The target is the diphosphoinositol polyphosphate phosphohydrolase 1-like protein from Centruroides.

Target sequence: MVDYSRTFFDDGFRRRAACVCVRNEEEKEVLLVSSRKNENWWIIPGGGINLNEEPAVAATREVKEEAGVIGKLDRFLGIFENTKSCYRTFVYVLIVTEELSEWEDLKRIGRKRKWFHIKEAMEIIYKSHEKDYLKQLINSQNKL

Starting minibinder: NEKRRAAEKELEEIYEGELRKYAKKLLEMAANPDVSLRERKRALRGYLNALELFAEFLKQVKKREEEEKKEEQ

Here is the predicted structure of the unmutated complex.
């Protein structure tokens, strides 16, 4: 049974998971969601890792809950630190295979989702540290 | 220092474990004849990327070990 308590690294940083959700294997478009604080702010879907929950499971759960998407976890991008807010995020690439018409955050808070071309996403992402997730996505695309 | 060093080692262990897990999954997919050739090629590309991340990880561990040694002197 998953315990919904927050989890932390030994130094007190909170453990979070997120996905860079791509429309398909070309990875030219990424899915962003609106912020709870302001619907005009676009962010990467993600959230806290629960007790006894694997980071990849948390990432999949969070994108389903926040963005209403299901897909294939393709690869791990790394662990990214937000020193100011004292958390670290496990970030994965998820290739979206299904967009649900109803999902938790749509019902609960009217959260919006939208596809952006990667160049536009790099400019529009509200949380500047999440741009590093996109940079790593791009870097990992050209490993031949 | 002790708390910071413990946190760095914890992060390294978690990162390595996650990287190994996904590298293994990608290699298994690349070798699976029931997976399409296109998907197997993509999985192999991902595996090669994971190897590059391992090389970078080992470099960072060595750097941290060198810093830890200096602090103990």
């Amino acid at each position: 049974m998953v315990d919904y308590s927050r989890t932390f690294f030994d130094d007190g940083f909170r453990r979070r998971a997120a996905c860079v959700c791509v429309r398909n294997e070309e990875e030219k478009e990424v899915l962003l969601v609106s912020s709870r604080k302001n619907e005009n702010w676009w962010i990467i879907p993600g959230g806290g890792i629960n007790l006894n929950e694997e980071p990849a499971v948390a990432a999949t759960r969070e994108v389903k809950e926040e963005a209403g998407v299901i897909g294939k976890l393709d690869r791990f991008l790394g662990i990214f630190e937000n020193t100011k807010s004292c958390y670290r995020t496990f970030v994965y690439v998820l290739i979206v295979t299904e967009e649900l018409s109803e999902w938790e955050d749509l019902k609960r808070i009217g959260r919006k989702r939208k596809w952006f071309h990667i160049k536009e996403a790099m400019e529009i992402i509200y949380k500047s540290h999440e741009k590093d997730y996109l940079k790593q996505l791009i870097n990992s695309q050209n490993k031949l | 220092n002790e708390k910071r060093r413990a946190a760095e080692k914890e992060l390294e262990e978690i990162y390595e474990g996650e990287l190994r897990k996904y590298a293994k999954k990608l290699l298994e997919m690349a070798a699976n004849p029931d997976v399409s050739l296109r998907e197997r090629k993509r999985a192999l590309r991902g595996y090669l990327n994971a190897l590059e991340l391992f090389a970078e990880f080992l470099k960072q561990v060595k750097k941290r070990e060198e810093e830890e040694k200096k602090e103990e002197q």

All structures, and every judgment of whether a substitution strengthened, weakened or preserved binding, were computed rather than measured.

Y15E replaced a tyrosine on the binder's first helix that lay against the target's Phe76 and Ile79. The substitution appeared to impair predicted binding severely, and the variant could not be placed reliably on the target. A charged carboxylate was probably a poor substitute for a broad ring on this hydrophobic patch.

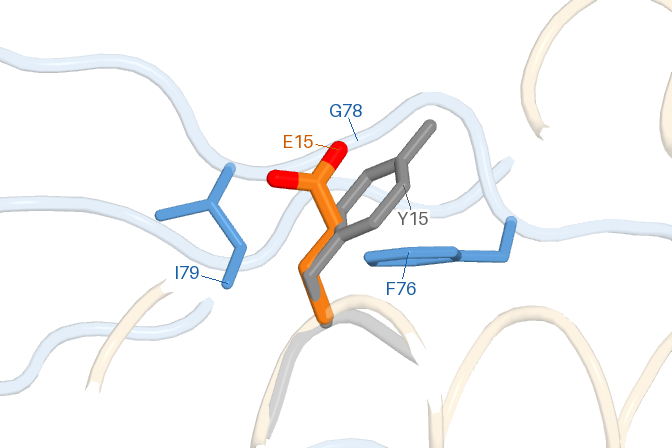
Y15E beside the target's Phe76, Gly78 and Ile79, with the old side chain gray, the new one orange and target residues blue. Here and below, any dashes link polar atoms that lie close in one sampled model; only those that persist from model to model count as bonds in the text.

Y15I exchanged the same ring for a branched hydrocarbon. The variant's predicted affinity sank far below that of the starting design. Ile15 still reached the target's Ile79 but not Phe76, which the binder's Leu19 now touched. The binder's Glu18 also stopped packing against target Tyr92, and its Tyr22 against target Leu73. Hydrophobicity alone seemed insufficient without the ring's reach.

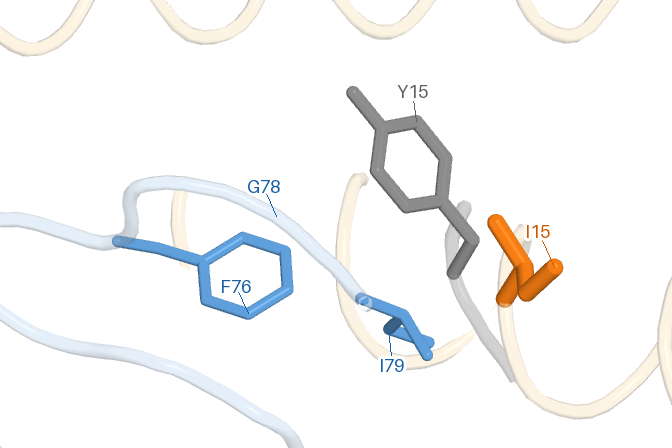
Y15I with the target's Phe76, Gly78 and Ile79.

R42K altered an arginine on the binder's second helix. Arg42 formed salt bridges with the target's Glu27 and Asp74, hydrogen-bonded to the backbone of Glu25, and packed against Glu25 and Ile95, with the like-charged Arg75 nearby. Following R42K, modelled binding was greatly reduced, and no dependable complex emerged. Lysine kept the charge, so the site probably needed arginine's length and its flat guanidinium group, which can engage several partners at once.

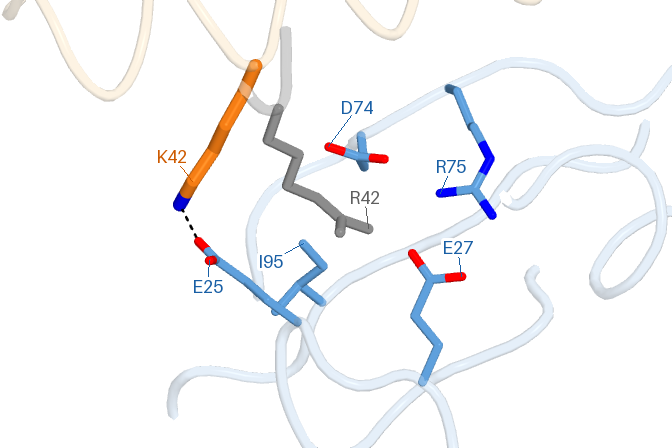
R42K among the target's Glu25, Glu27, Asp74, Arg75 and Ile95.

E18A shortened a first-helix glutamate that rested on the target's Phe76 and Tyr92 and hydrogen-bonded to the latter, although it lay near the target's acidic Glu54. This binder was expected to hold the target far more loosely, and its placement was uncertain. Any relief from charge repulsion was apparently outweighed by giving up the packing and the hydrogen bond.

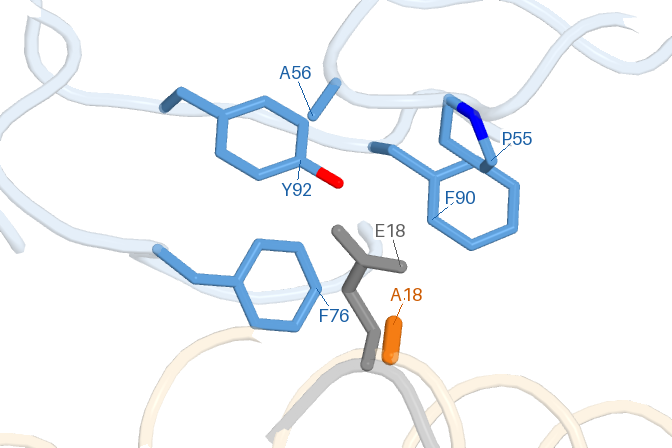
E18A with the target's Ala56, Phe76, Phe90 and Tyr92.

L11A trimmed a first-helix leucine nestled against the target's Phe9, Ile79 and Arg88. In predicted binding, it left the binder far inferior to the starting design, with no clear arrangement on the target. A methyl group presumably could not fill the space between those side chains.

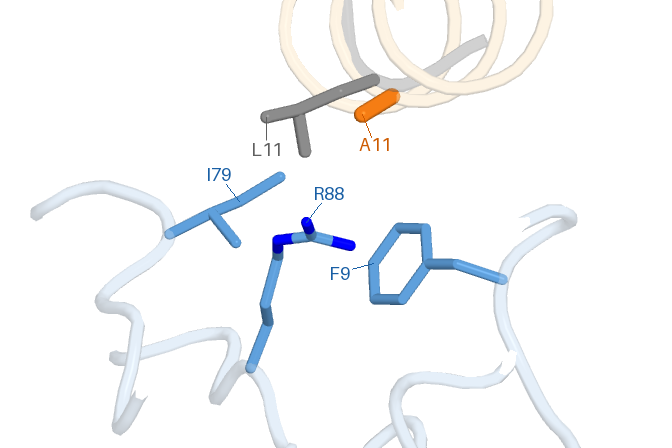
L11A, laid onto the earlier design's pose, with the target's Phe9, Ile79 and Arg88.

R42E reversed the charge of the binder residue that bridged the target's Glu27 and Asp74. It appeared to weaken modelled binding drastically, and the model gave no trustworthy complex. Besides forfeiting arginine's bonds, glutamate would probably be repelled by this acidic cluster.

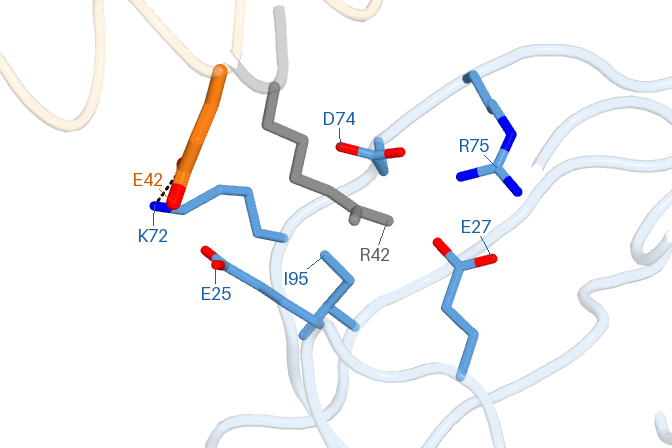
R42E with the target's Glu25, Glu27, Lys72, Asp74, Arg75 and Ile95.

E18M put an uncharged side chain of similar length where the binder's glutamate had met the target's Phe76 and Tyr92. The variant's computed affinity fell well below that of the starting design, and its position on the target was unresolved. Methionine offered bulk yet failed as alanine had, which suggested that the carboxylate and its hydrogen bond to Tyr92 mattered.

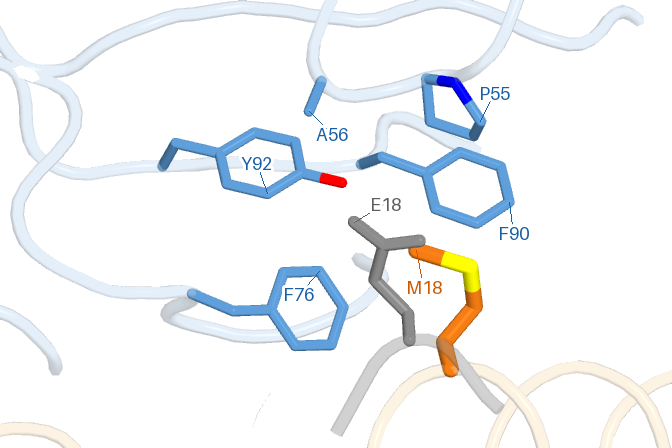
E18M with the target's Ala56, Phe76, Phe90 and Tyr92.

R42V placed a small hydrophobic residue where the binder's arginine had touched both the target's Ile95 and the neighboring acids. Following R42V, predicted binding was sharply reduced, again without a credible complex. Positive, negative and nonpolar replacements had all fared badly, pointing to a need for arginine's particular shape and bonding.

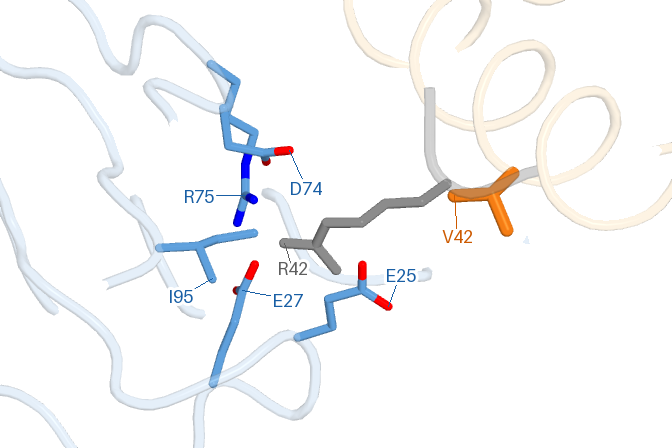
R42V among the target's Glu25, Glu27, Asp74, Arg75 and Ile95.

E39N changed a second-helix glutamate that formed a salt bridge with the target's Lys72. The resulting binder was predicted to bind much more loosely and could not be docked with any certainty. Asparagine, shorter and neutral, could not make that salt bridge, which was the likely cost.

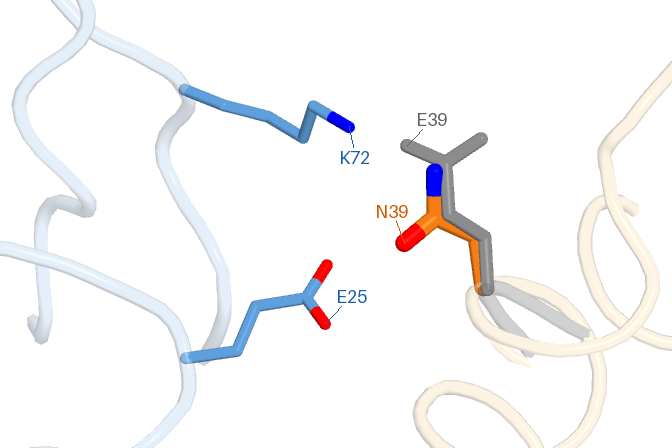
E39N, laid onto the earlier design's pose, with the target's Glu25 and Lys72.

L26E introduced an acid at a first-helix position that only grazed the target's Asp74 and Arg75. For modelled binding, this made the binder inferior to the starting design. Glu26 merely brushed Asp74. Elsewhere, the binder's Glu18 lost its hydrogen bond and packing with target Tyr92 and touched Phe90, while its Arg42 gained a hydrogen bond to the backbone of target Asp74. An acid beside Asp74 may have been unwelcome, or the leucine may have helped keep the helices in position.

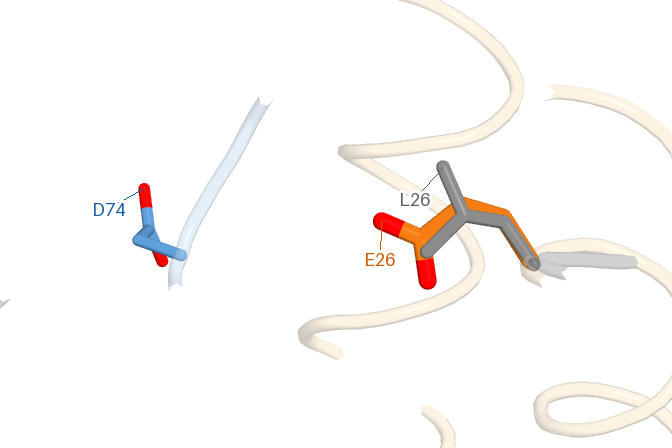
L26E near the target's Asp74, with the old binder laid onto the new pose.

N49E put a charge on a second-helix residue that packed against the target's Ser140. It appeared to damage predicted binding heavily, leaving the binding mode in doubt. The original contact did little to explain such a loss, though a carboxylate may have been costly to bury there.

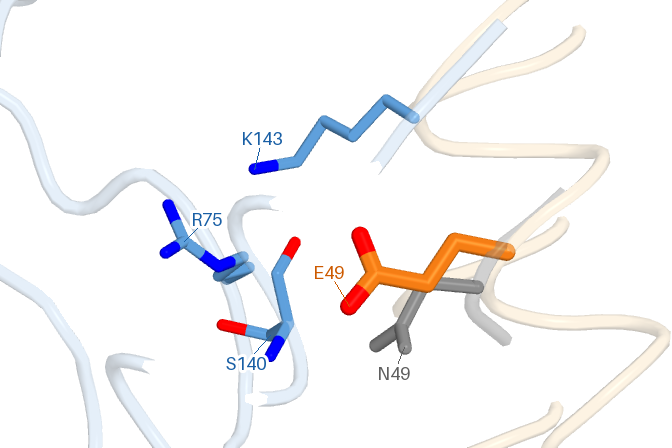
N49E with the target's Arg75, Ser140 and Lys143.

A7H enlarged an alanine near the start of the binder's first helix, where it sat against the target's Asp11. The variant's expected affinity dropped far below that of the starting design, and no convincing complex was found. There may have been too little room for a ring, although only this one replacement was tried.

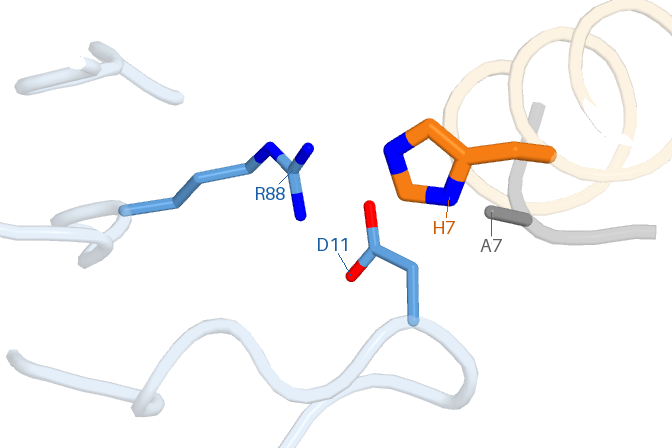
A7H with the target's Asp11 and Arg88.

Y22F removed the hydroxyl from a first-helix tyrosine surrounded by the target's Ala56, Leu73, Arg75, Phe76 and Tyr92. Following Y22F, predicted binding was greatly enhanced, and this variant became the best design so far. Phe22 kept those contacts except, in this model, the one with Ala56. The binder's Glu18 gained packing on target Phe90, while its Glu10 left target Phe9 and its Arg42 lost the backbone hydrogen bond to target Glu25. The hydroxyl had shown no hydrogen bond to the target, so removing it probably spared the cost of burying an unpaired polar group in a largely hydrophobic pocket.

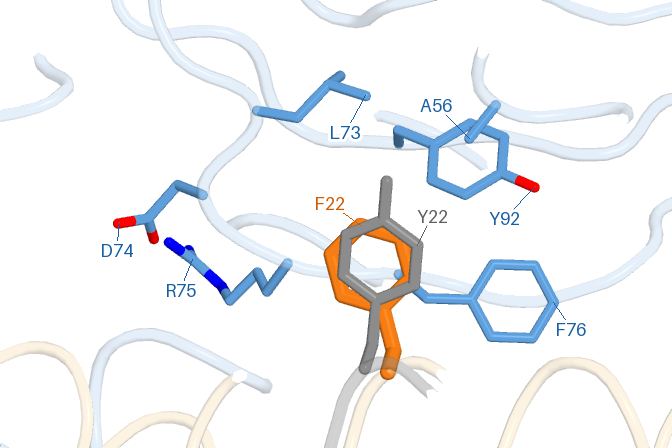
Y22F among the target's Ala56, Leu73, Asp74, Arg75, Phe76 and Tyr92.

N49F, added to the Y22F design, put an aromatic ring in place of the asparagine that touched the target's Ser140. This binder was computed to bind more tightly and became the best design so far, carrying both substitutions forward. Phe49 reached the target's Leu77, Gln136 and Lys143 as well as Ser140. On the first helix, the binder's Lys25 gained a hydrogen bond to the backbone of target Leu73 and its Met29 met target Lys72, while its Glu18 left target Phe90. The ring probably filled a partly nonpolar space between a target strand and helix, which would also fit the poor result with glutamate.

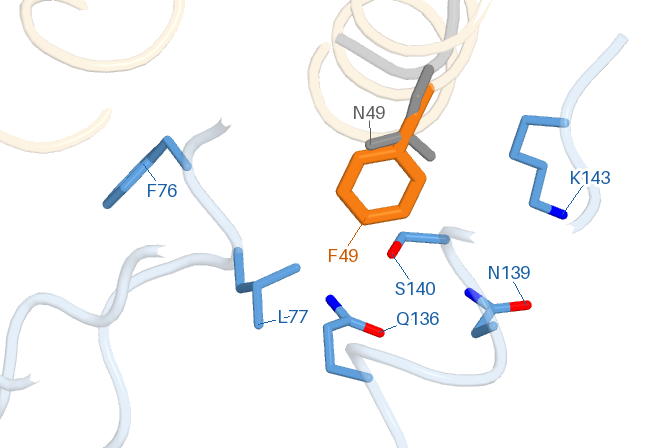
N49F with the target's Phe76, Leu77, Gln136, Asn139, Ser140 and Lys143.

Y15E was then made in the design with both phenylalanines, where the binder's Tyr15 covered the target's Phe76, Gly78 and Ile79. In predicted binding, the variant was inferior to the best design so far. Glu15 retained only the contact with Ile79. The loss was milder than in the starting design, perhaps because the improved interface held the binder in place, but the ring still seemed necessary to cover the patch.

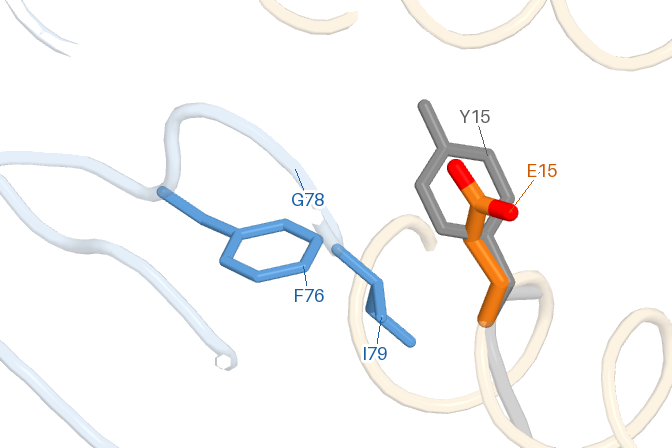
Y15E with the target's Phe76, Gly78 and Ile79.

E65K reversed a charge toward the end of the binder's second helix, at a position with no lasting contact with the target. It appeared to leave predicted binding about the same and was not carried forward. Lys65 stayed clear of the target too, so its charge presumably had little influence.

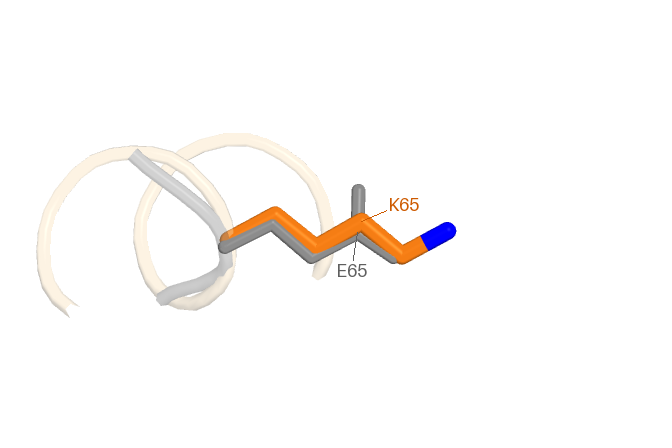
E65K, with no target residue close enough to be drawn.

L26Y enlarged the binder's leucine that, in the best design so far, just skimmed the target's Asp74. The variant's modelled affinity sank far below that design's. Tyr26 packed against the target's Asp74 and Arg75 and hydrogen-bonded to their backbones, but the binder's Phe22 lost contact with target Ala56, and its Met29 with target Lys72. The new bonds did not explain the outcome. Since glutamate had also done worse, leucine may have been valuable for letting its neighbors seat properly.

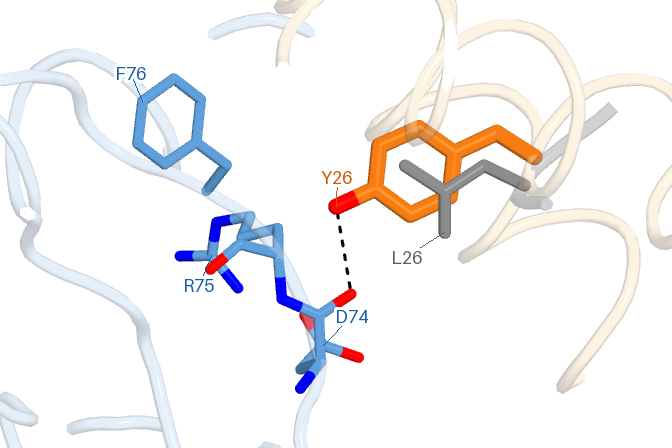
L26Y with the target's Asp74, Arg75 and Phe76.

L11A, made in the best design so far, cut back the binder's leucine that lay against the target's Phe9, Ile79 and Arg88. Following L11A, computed binding was reduced, though less steeply than in the starting design. Ala11 touched only Phe9, and the binder's Ile14 lost its own contact with that residue. The binder's Glu10 shifted from target Asp10 toward Phe9 and formed a salt bridge with target Arg15, which apparently did not make up for the missing hydrophobic bulk.

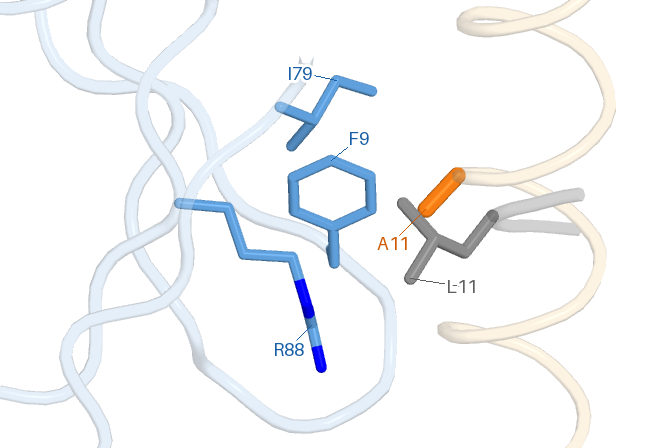
L11A with the target's Phe9, Ile79 and Arg88.

The best design overall carried Y22F and N49F. It was predicted to bind far better than the starting design, and its interface was modelled with confidence.

Final sequence: NEKRRAAEKELEEIYEGELRKFAKKLLEMAANPDVSLRERKRALRGYLFALELFAEFLKQVKKREEEEKKEEQ

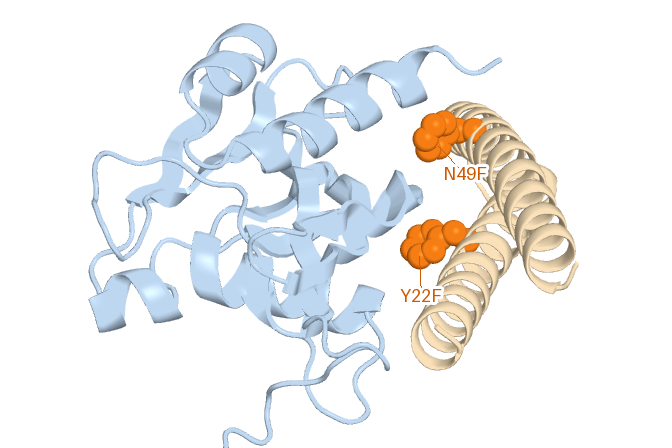
The whole final complex, with the target pale blue, the binder pale orange and the side chains that differ from the start as orange spheres.

The predictions favored a first helix that covered the target's hydrophobic surface closely. That meant leucine at binder position 11 against the target's Phe9 and Ile79, tyrosine at 15 across Phe76, Gly78 and Ile79, and phenylalanine, without a hydroxyl, at 22 in the pocket lined by Ala56, Leu73, Phe76 and Tyr92. Amid these, binder position 18 did best with a glutamate hydrogen-bonded to the target's Tyr92. On the second helix, the predictions favored glutamate at 39 for the target's Lys72, arginine specifically at 42 for Glu27 and Asp74, and phenylalanine at 49 against Leu77, Gln136, Ser140 and Lys143.

They weighed against shrinking the binder's Leu11 or Tyr15, placing acids at binder positions 15, 26, 42 or 49, and putting histidine in place of its Ala7 or tyrosine in place of its Leu26, even where that added contacts. Binder position 65, away from the interface, tolerated either charge.